Scientist: The target is a nuclear transport factor 2 family protein from Tenacibaculum.

Its sequence is: MIKIFNLVFLTLFYSNIQSQNTVEEEKIKQTLSTFFNGLHQGDSTLIASVMHPTIKIQTTYTNTEGKSILKTDTKKQLLINIANKRESDTYFEKLHSYTIHVDNNLASVWTPYTFYYNNKKSHCGANTFQLFKTDGTWKIIYIADSRRKNNCTD

The starting minibinder is: GVTAVEVVFALLHFFYPEFEIGLAEVDGKPRFVFEPPEDLDEEDREELRRLIDELQDIAERLDALDPDDPDAPAVRQELYAAVDEVQELYDSV

Folding the sequences together gives this model.
């Protein structure tokens, strides 16, 4: 009786810990889903709703001279672009996978991607997202992507 | 307030970073500034200059119109067509 009770208690405790980690990962995926839905739909209010006010946005690429460039975008520039998407345009960022790490109120997500503009491959690379949880809600505090036009997967 | 010049700049900056197009104030007005990439052949460099000059002109014309001006839709269509030409050049290079 006591040994069976202790085993059941340990399995219930372990299951609860795993449920919390899964819950946080699902919340993080929901934050990213909202970000990409906003991007795809041209809904700048939706995208902004998951961005922390202090967000930093960067892109890396190789320029024509073969130098590595780190470009910094502003939140304003990104939101202007999204808000002015034509209804006839299609934006679609295909994520090939998610790699999620969570520690308390900090998370990182790595997402290899291919971006399609009007159903044609435009560029590809990977995104890195850094997220911060406050008041039960995950907000994006940093985005960077690598960007290239060649060797893109479908 | 967001101007058409700002909209076009945000688009160029986001979708075509390899063209390294900037925005600067020249004679009190925002203007696109850039040097076409050196690895483009001369024909493509000339085409890029022409397209960016065209975008500048169309965006300024749109900014000079009242939002309800009956000519505004046609000027927006010119702007969209010029953006499509930039995309075609980008895909070809």
């Amino acid at each position: 009786m006591i040994k069976i009770f202790n085993l059941v208690f340990l399995t219930l405790f372990y299951s609860n810990i795993q449920s919390q980690n899964t819950v946080e990962e699902e919340k993080i995926k929901q934050t990213l889903s909202t970000f990409f839905n906003g991007l795809h739909q041209g809904d700048s209010t939706l995208i902004a709703s998951v961005m922390h006010p202090t967000i930093k946005i960067q892109t890396t690429y190789t320029n024509t001279e073969g130098k590595s460039i780190l470009k910094t975008d502003t939140k304003k520039q990104l939101l202007i672009n999204i808000a002015n998407k034509r209804e006839s345009d299609t934006y679609f960022e295909k994520l090939h996978s998610y790699t999620i790490h969570v520690d308390n109120n900090l998370a990182s997500v790595w997402t290899p991607y291919t971006f399609y503009y009007n159903n044609k491959k435009s560029h590809c690379g990977a995104n890195t997202f850094q997220l911060f949880k406050t008041d039960g809600t995950w907000k994006i505090i940093y985005i960077a992507d690598s960007r290239r036009k060649n060797n893109c997967t479908d | 307030g967001v101007t058409a010049v700002e909209v076009v700049f945000a688009l160029l900056h986001f979708f075509y970073p390899e063209f390294e197009i900037g925005l600067a104030e020249v004679d009190g007005k925002p203007r696109f500034v850039f040097e076409p990439p050196e690895d483009l052949d001369e024909e493509d460099r000339e085409e890029l200059r022409r397209l960016i000059d065209e975008l500048q002109d169309i965006a300024e014309r749109l900014d000079a119109l009242d939002p309800d001006d009956p000519d505004a839709p046609a000027v927006r269509q010119e702007l969209y067509a010029a953006v499509d030409e930039v995309q075609e050049l980008y895909d070809s290079v």

Colleague: The structures are all computed, so every effect on binding is a prediction rather than a measurement.

Scientist: Is the D39N variant predicted to bind more strongly or more weakly than the starting design, our template?

Colleague: Neither, about on par. In this binder loop, aspartate rests against the target's T64. Asparagine keeps that contact and adds a hydrogen bond to it, without a clear benefit. The template stays.

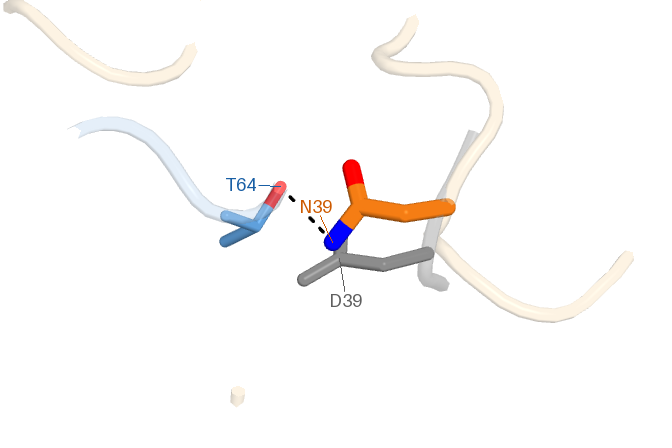
Close-up of D39N by target T64, with the old side chain gray, the new one orange and target residues blue. In every panel, a dashed line is a polar contact in that particular model; the description keeps to bonds found in a majority of the models.

Scientist: Is F9R predicted to improve on the template?

Colleague: No, it's a large step backward. F9, on the binder's first helix, only grazes the target's Q77, yet arginine leaves no reliable pose. So light a contact doesn't explain the loss, and we keep F9.

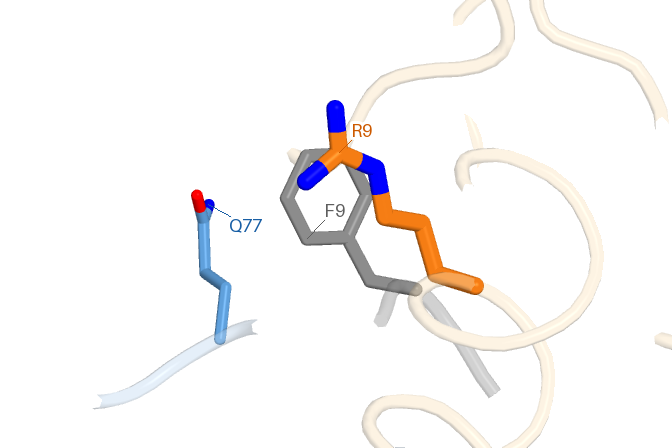
Close-up of F9R with target Q77.

Scientist: Up, down or flat: how does F14L affect modeled binding?

Colleague: Flat, so F14 stays. Both side chains sit against the target's helical L78 and N81, and the leucine variant adds a backbone hydrogen bond to target R147. A smaller hydrophobic group seems adequate here.

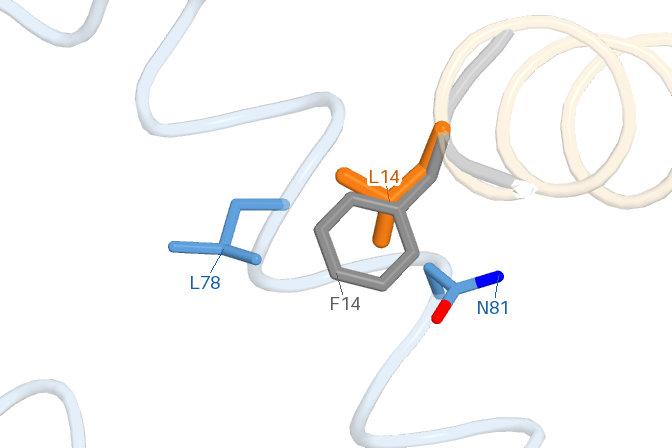
Close-up of F14L with target L78 and N81.

Scientist: Does V7I undermine what the template does well?

Colleague: No, it's predicted to keep pace. Either residue on the first helix leans on the target's N84. The extra carbon finds no new partner, and valine stays.

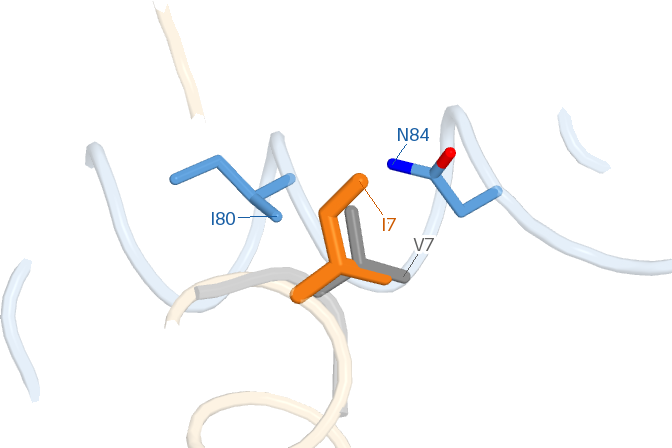
Close-up of V7I with target I80 and N84.

Scientist: Does E18D hurt or help predicted binding?

Colleague: It hurts badly. From a binder loop, E18 lies against Y61 and forms a salt bridge with R147, both on target strands. Aspartate gives no dependable pose. It has the same charge but is one carbon shorter, so reach probably matters. We keep E18.

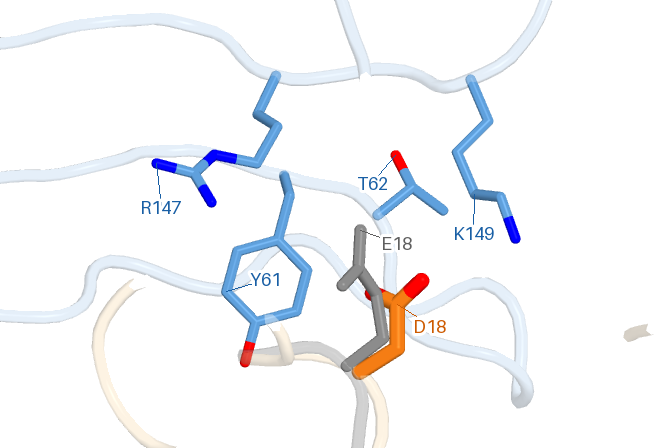
Close-up of E18D with target Y61, T62, R147 and K149.

Scientist: Give me a call on E20R: keep, cut or indifferent?

Colleague: Cut; predicted binding worsens. The loop residue E20 just brushes the target's Y61, N63 and I69, and with arginine the pose is uncertain. A positive charge may sit poorly near the target's basic residues, but those faint contacts don't establish a cause.

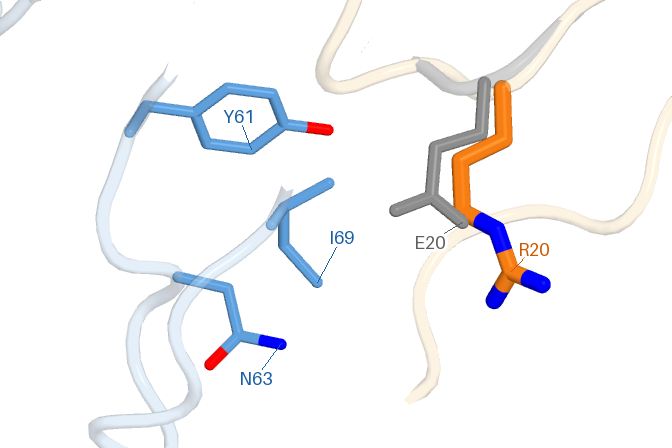
Close-up of E20R with target Y61, N63 and I69.

Scientist: Should D84N make a stronger or weaker binder?

Colleague: Much weaker, by prediction, so D84 stays. On the binder's third helix, it forms a salt bridge with R86 in a target loop. Asparagine is similar in size but neutral, and no trustworthy pose emerges. That suggests the charge matters.

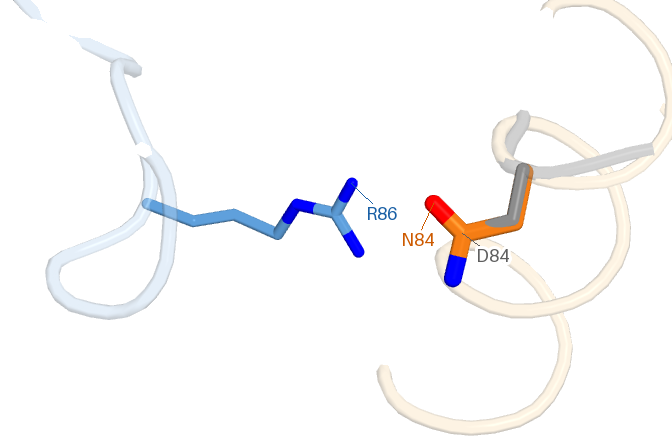
Close-up of D84N with target R86, the variant laid onto the earlier design's pose.

Scientist: Would F15L be an improvement?

Colleague: Yes, a predicted improvement, and it becomes the template. F15, on the first helix, lies against the target's N81, Y91 and F115. Leucine meets Y117 instead and keeps the backbone hydrogen bond to R147. The binder's F14 now reaches target L39, Y91 and F115, so the smaller neighbor seems to make room for its ring. That apparently outweighs losing binder H13's packing with target K71 and binder P17's backbone bond to target Y61.

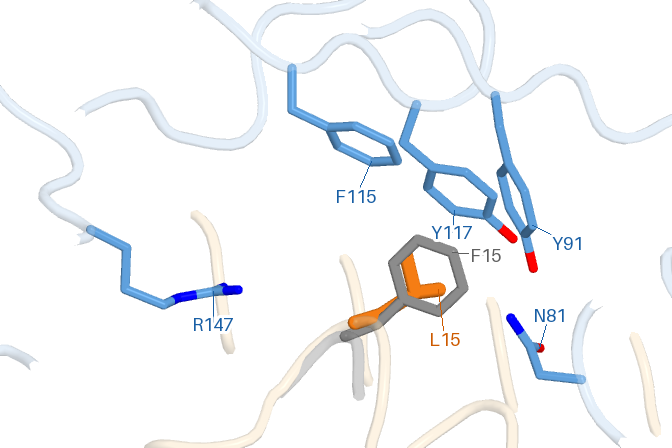
Close-up of F15L with target N81, Y91, F115, Y117 and R147.

Scientist: Is modeled binding up, down or flat with Y90Q?

Colleague: Down, so we drop it. Y90, on the third helix, hydrogen-bonds to the target's R147 and holds K149 through packing and a backbone bond. Glutamine merely skims K149. The binder's E18 also trades its salt bridge with R147 for one with K149, which may be the real cost.

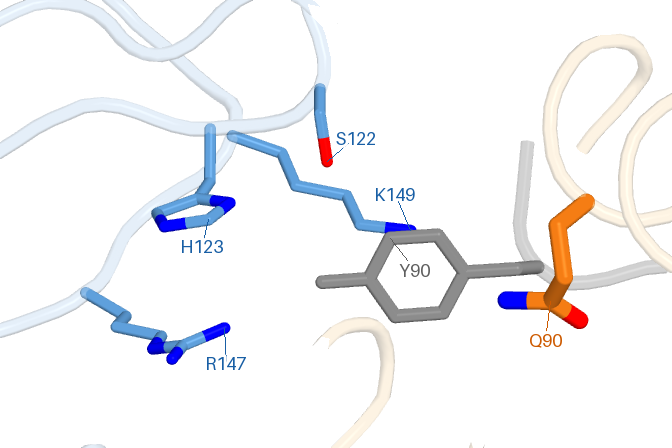
Close-up of Y90Q with target S122, H123, R147 and K149.

Scientist: Does Y90I undermine the template?

Colleague: No, it keeps pace in the predictions, though we stay with tyrosine. Isoleucine makes no lasting target contact, so the tyrosine's bonds look dispensable. Other contacts shuffle, but binder E18 keeps its bridge to target R147, which may be what separates this from Y90Q.

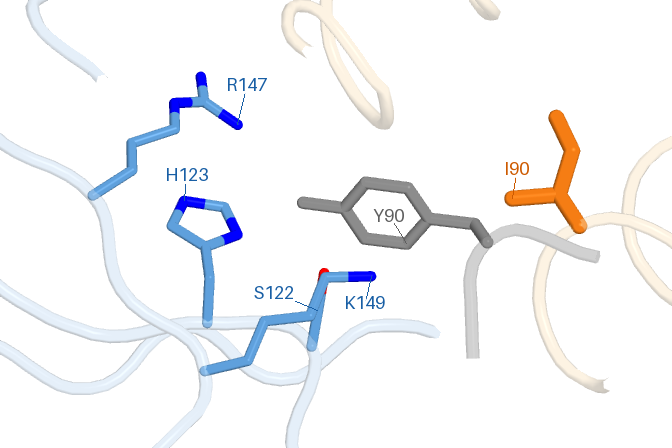
Close-up of Y90I with target S122, H123, R147 and K149.

Scientist: Do V2Y, E18W and D91W together hurt or help?

Colleague: They greatly hurt predicted binding and are dropped. Near the binder's start, Y2 adds target K76 to valine's contact with I80. W18 spreads over the target's Y61, H123 and R147 through K149, and W91 over K120 through S122 and K149. But the salt bridges from E18 to target R147 and D91 to target K120 are gone. Added bulk may not replace paired charges, though no edit is isolated.

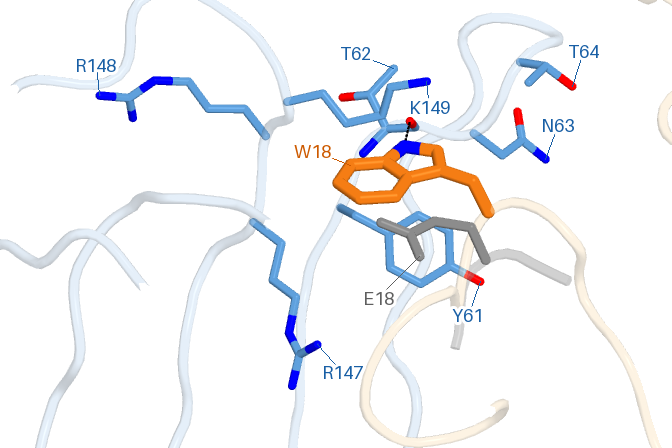
Close-up of E18W with target Y61, T62, N63, T64, R147, R148 and K149.

Scientist: What's the call on H13N?

Colleague: Keep; predicted binding improves, giving a new template. On the first helix, histidine touches and hydrogen-bonds to the target's D73. Asparagine bonds to K71, D73 and Q77, and its compact amide, both donor and acceptor, seems to suit this polar patch. The gain comes despite losing binder D84's bridge to target R86, so that bridge alone may not explain D84N.

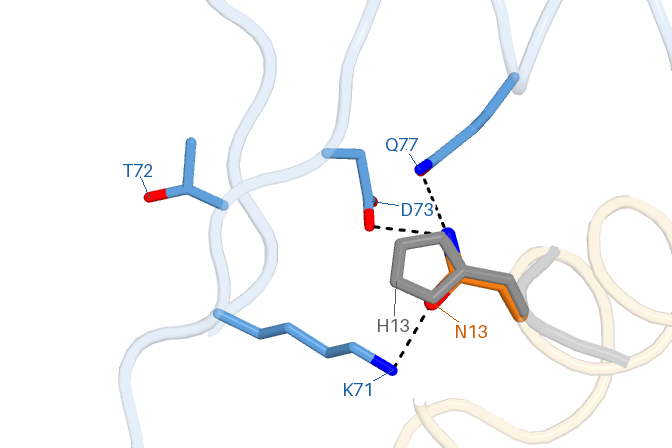
Close-up of H13N with target K71, T72, D73 and Q77.

Scientist: With L11Q, E60D and V83T, is the binder stronger or weaker?

Colleague: Stronger, as modeled, and all three join the template. On the first helix, L11 grazes the target's N81 and Y91, and glutamine also brushes D89 and Y117. Position 60, on the second helix, has no steady target contact either way. T83, on the third, newly skims target R86, and binder D84's bridge to it returns. That could help, but no single edit can take the credit.

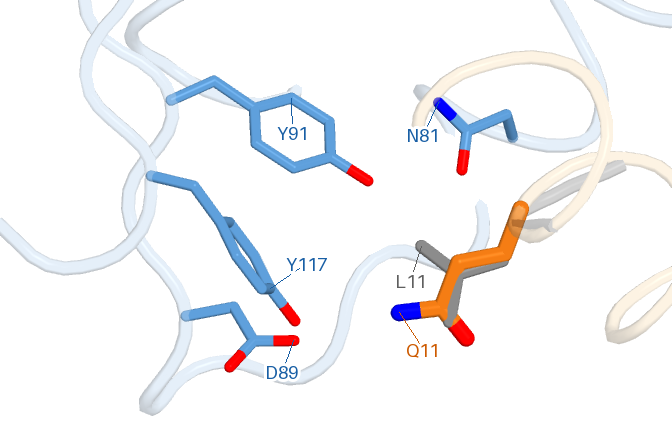
Close-up of L11Q with target N81, D89, Y91 and Y117.

Scientist: Do A10Q, N13G and F14Q improve on that?

Colleague: No, they're a big predicted step backward, with no credible pose, and we drop them. A10 fits against the target's I80 and N81, where glutamine may crowd. Glycine removes N13's side-chain bonds and can loosen a helix. Q14 puts a polar group where the ring meets target L39, L78, Y91 and F115. Any of these could be responsible.

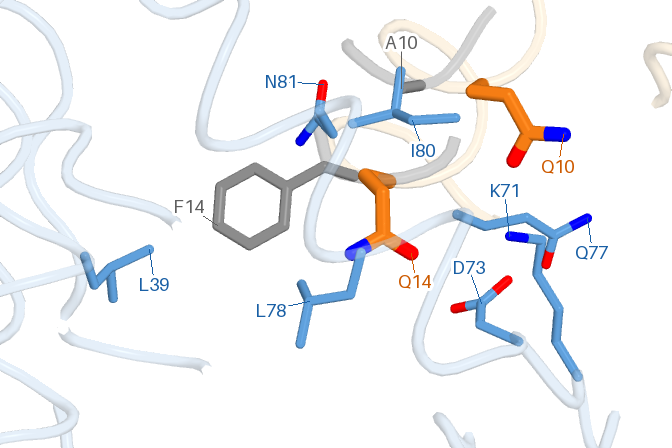
Close-up of F14Q and A10Q with target L39, K71, D73, Q77, L78, I80 and N81.

Scientist: Up, down or flat for D39P, I52V and Q87M?

Colleague: Predicted flat, so the template holds. D39 by now hydrogen-bonds to the target's T64 and touches N63 through E65. Proline gives up those bonds but still meets T64 and E65. Position 52 has no steady contact before or after, and M87, on the third helix, rests on target Y117 as glutamine does. The loop's bonds appear expendable, unless other shifts compensate.

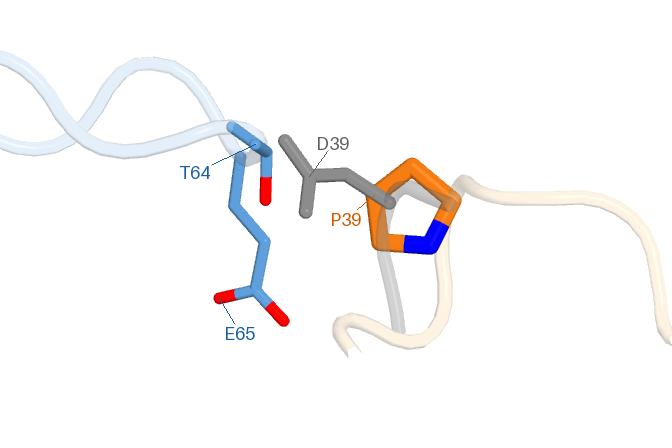
Close-up of D39P with target T64 and E65, the old binder laid onto the new pose.

Scientist: Do D39P, D71A and Q87M undermine the template?

Colleague: No, they're expected to keep pace, and aren't adopted. Proline now touches only the target's E65, and M87 again meets Y117. Binder position 71 makes no lasting contact as aspartate or alanine. Again, a close hold on target T64 seems optional.

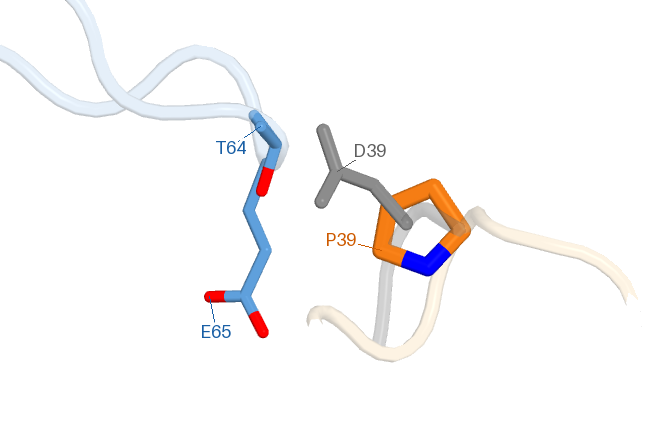
Close-up of D39P with target T64 and E65, the old binder laid onto the new pose.

Scientist: Do E6I, E18Q and Y90K hurt or help?

Colleague: They hurt predicted binding severely, and the pose shifts. E6, on the first helix, brushes the target's K76 and I80, and isoleucine only I80. Q18 loses the bridge to target R147, while K90 loses tyrosine's hold on R147 and K149. Removing acids and adding lysine probably suits this basic surface poorly, though the effects can't be separated. We drop them.

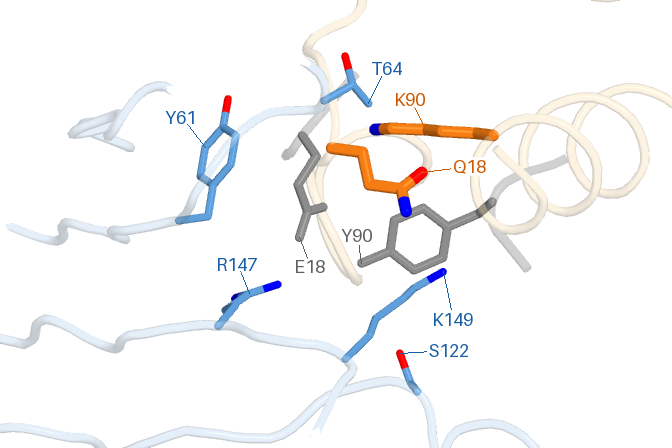
Close-up of E18Q and Y90K with target Y61, T64, S122, R147 and K149.

Scientist: Which design comes out best?

Colleague: The one carrying L11Q, H13N, F15L, E60D and V83T. It's predicted to bind far better than the start, with a confidently modeled interface.

Its sequence is: GVTAVEVVFAQLNFLYPEFEIGLAEVDGKPRFVFEPPEDLDEEDREELRRLIDELQDIADRLDALDPDDPDAPAVRQELYAATDEVQELYDSV

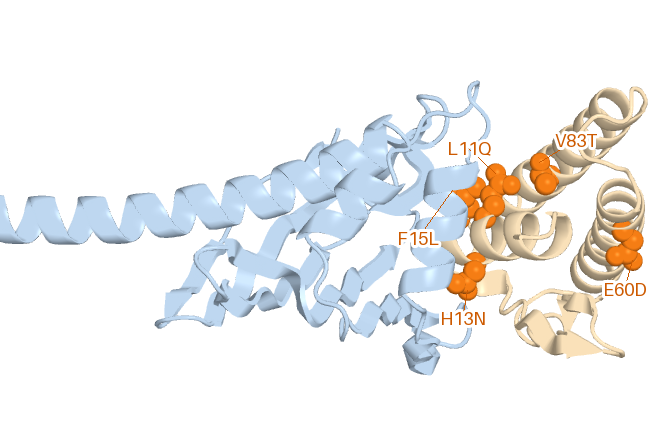
The final complex, with the target pale blue, the binder pale orange and side chains that differ from the start as orange spheres.

Scientist: So what does this target want from a binder?

Colleague: The predictions favor a first helix with hydrophobic F14 against the target's L39, L78, Y91 and F115, and the smaller leucine beside it at 15. They favor asparagine at 13 for the target's K71, D73 and Q77, and glutamate at 18 to reach R147. Aspartate at 84, facing target R86, is worth keeping, as probably is the small A10. Binder positions 7, 39 and 87 look more tolerant, and 90 accepts isoleucine but not glutamine. Avoid arginine at 9 or 20, shortening E18 or neutralizing D84, and be wary of trading salt bridges for bulk.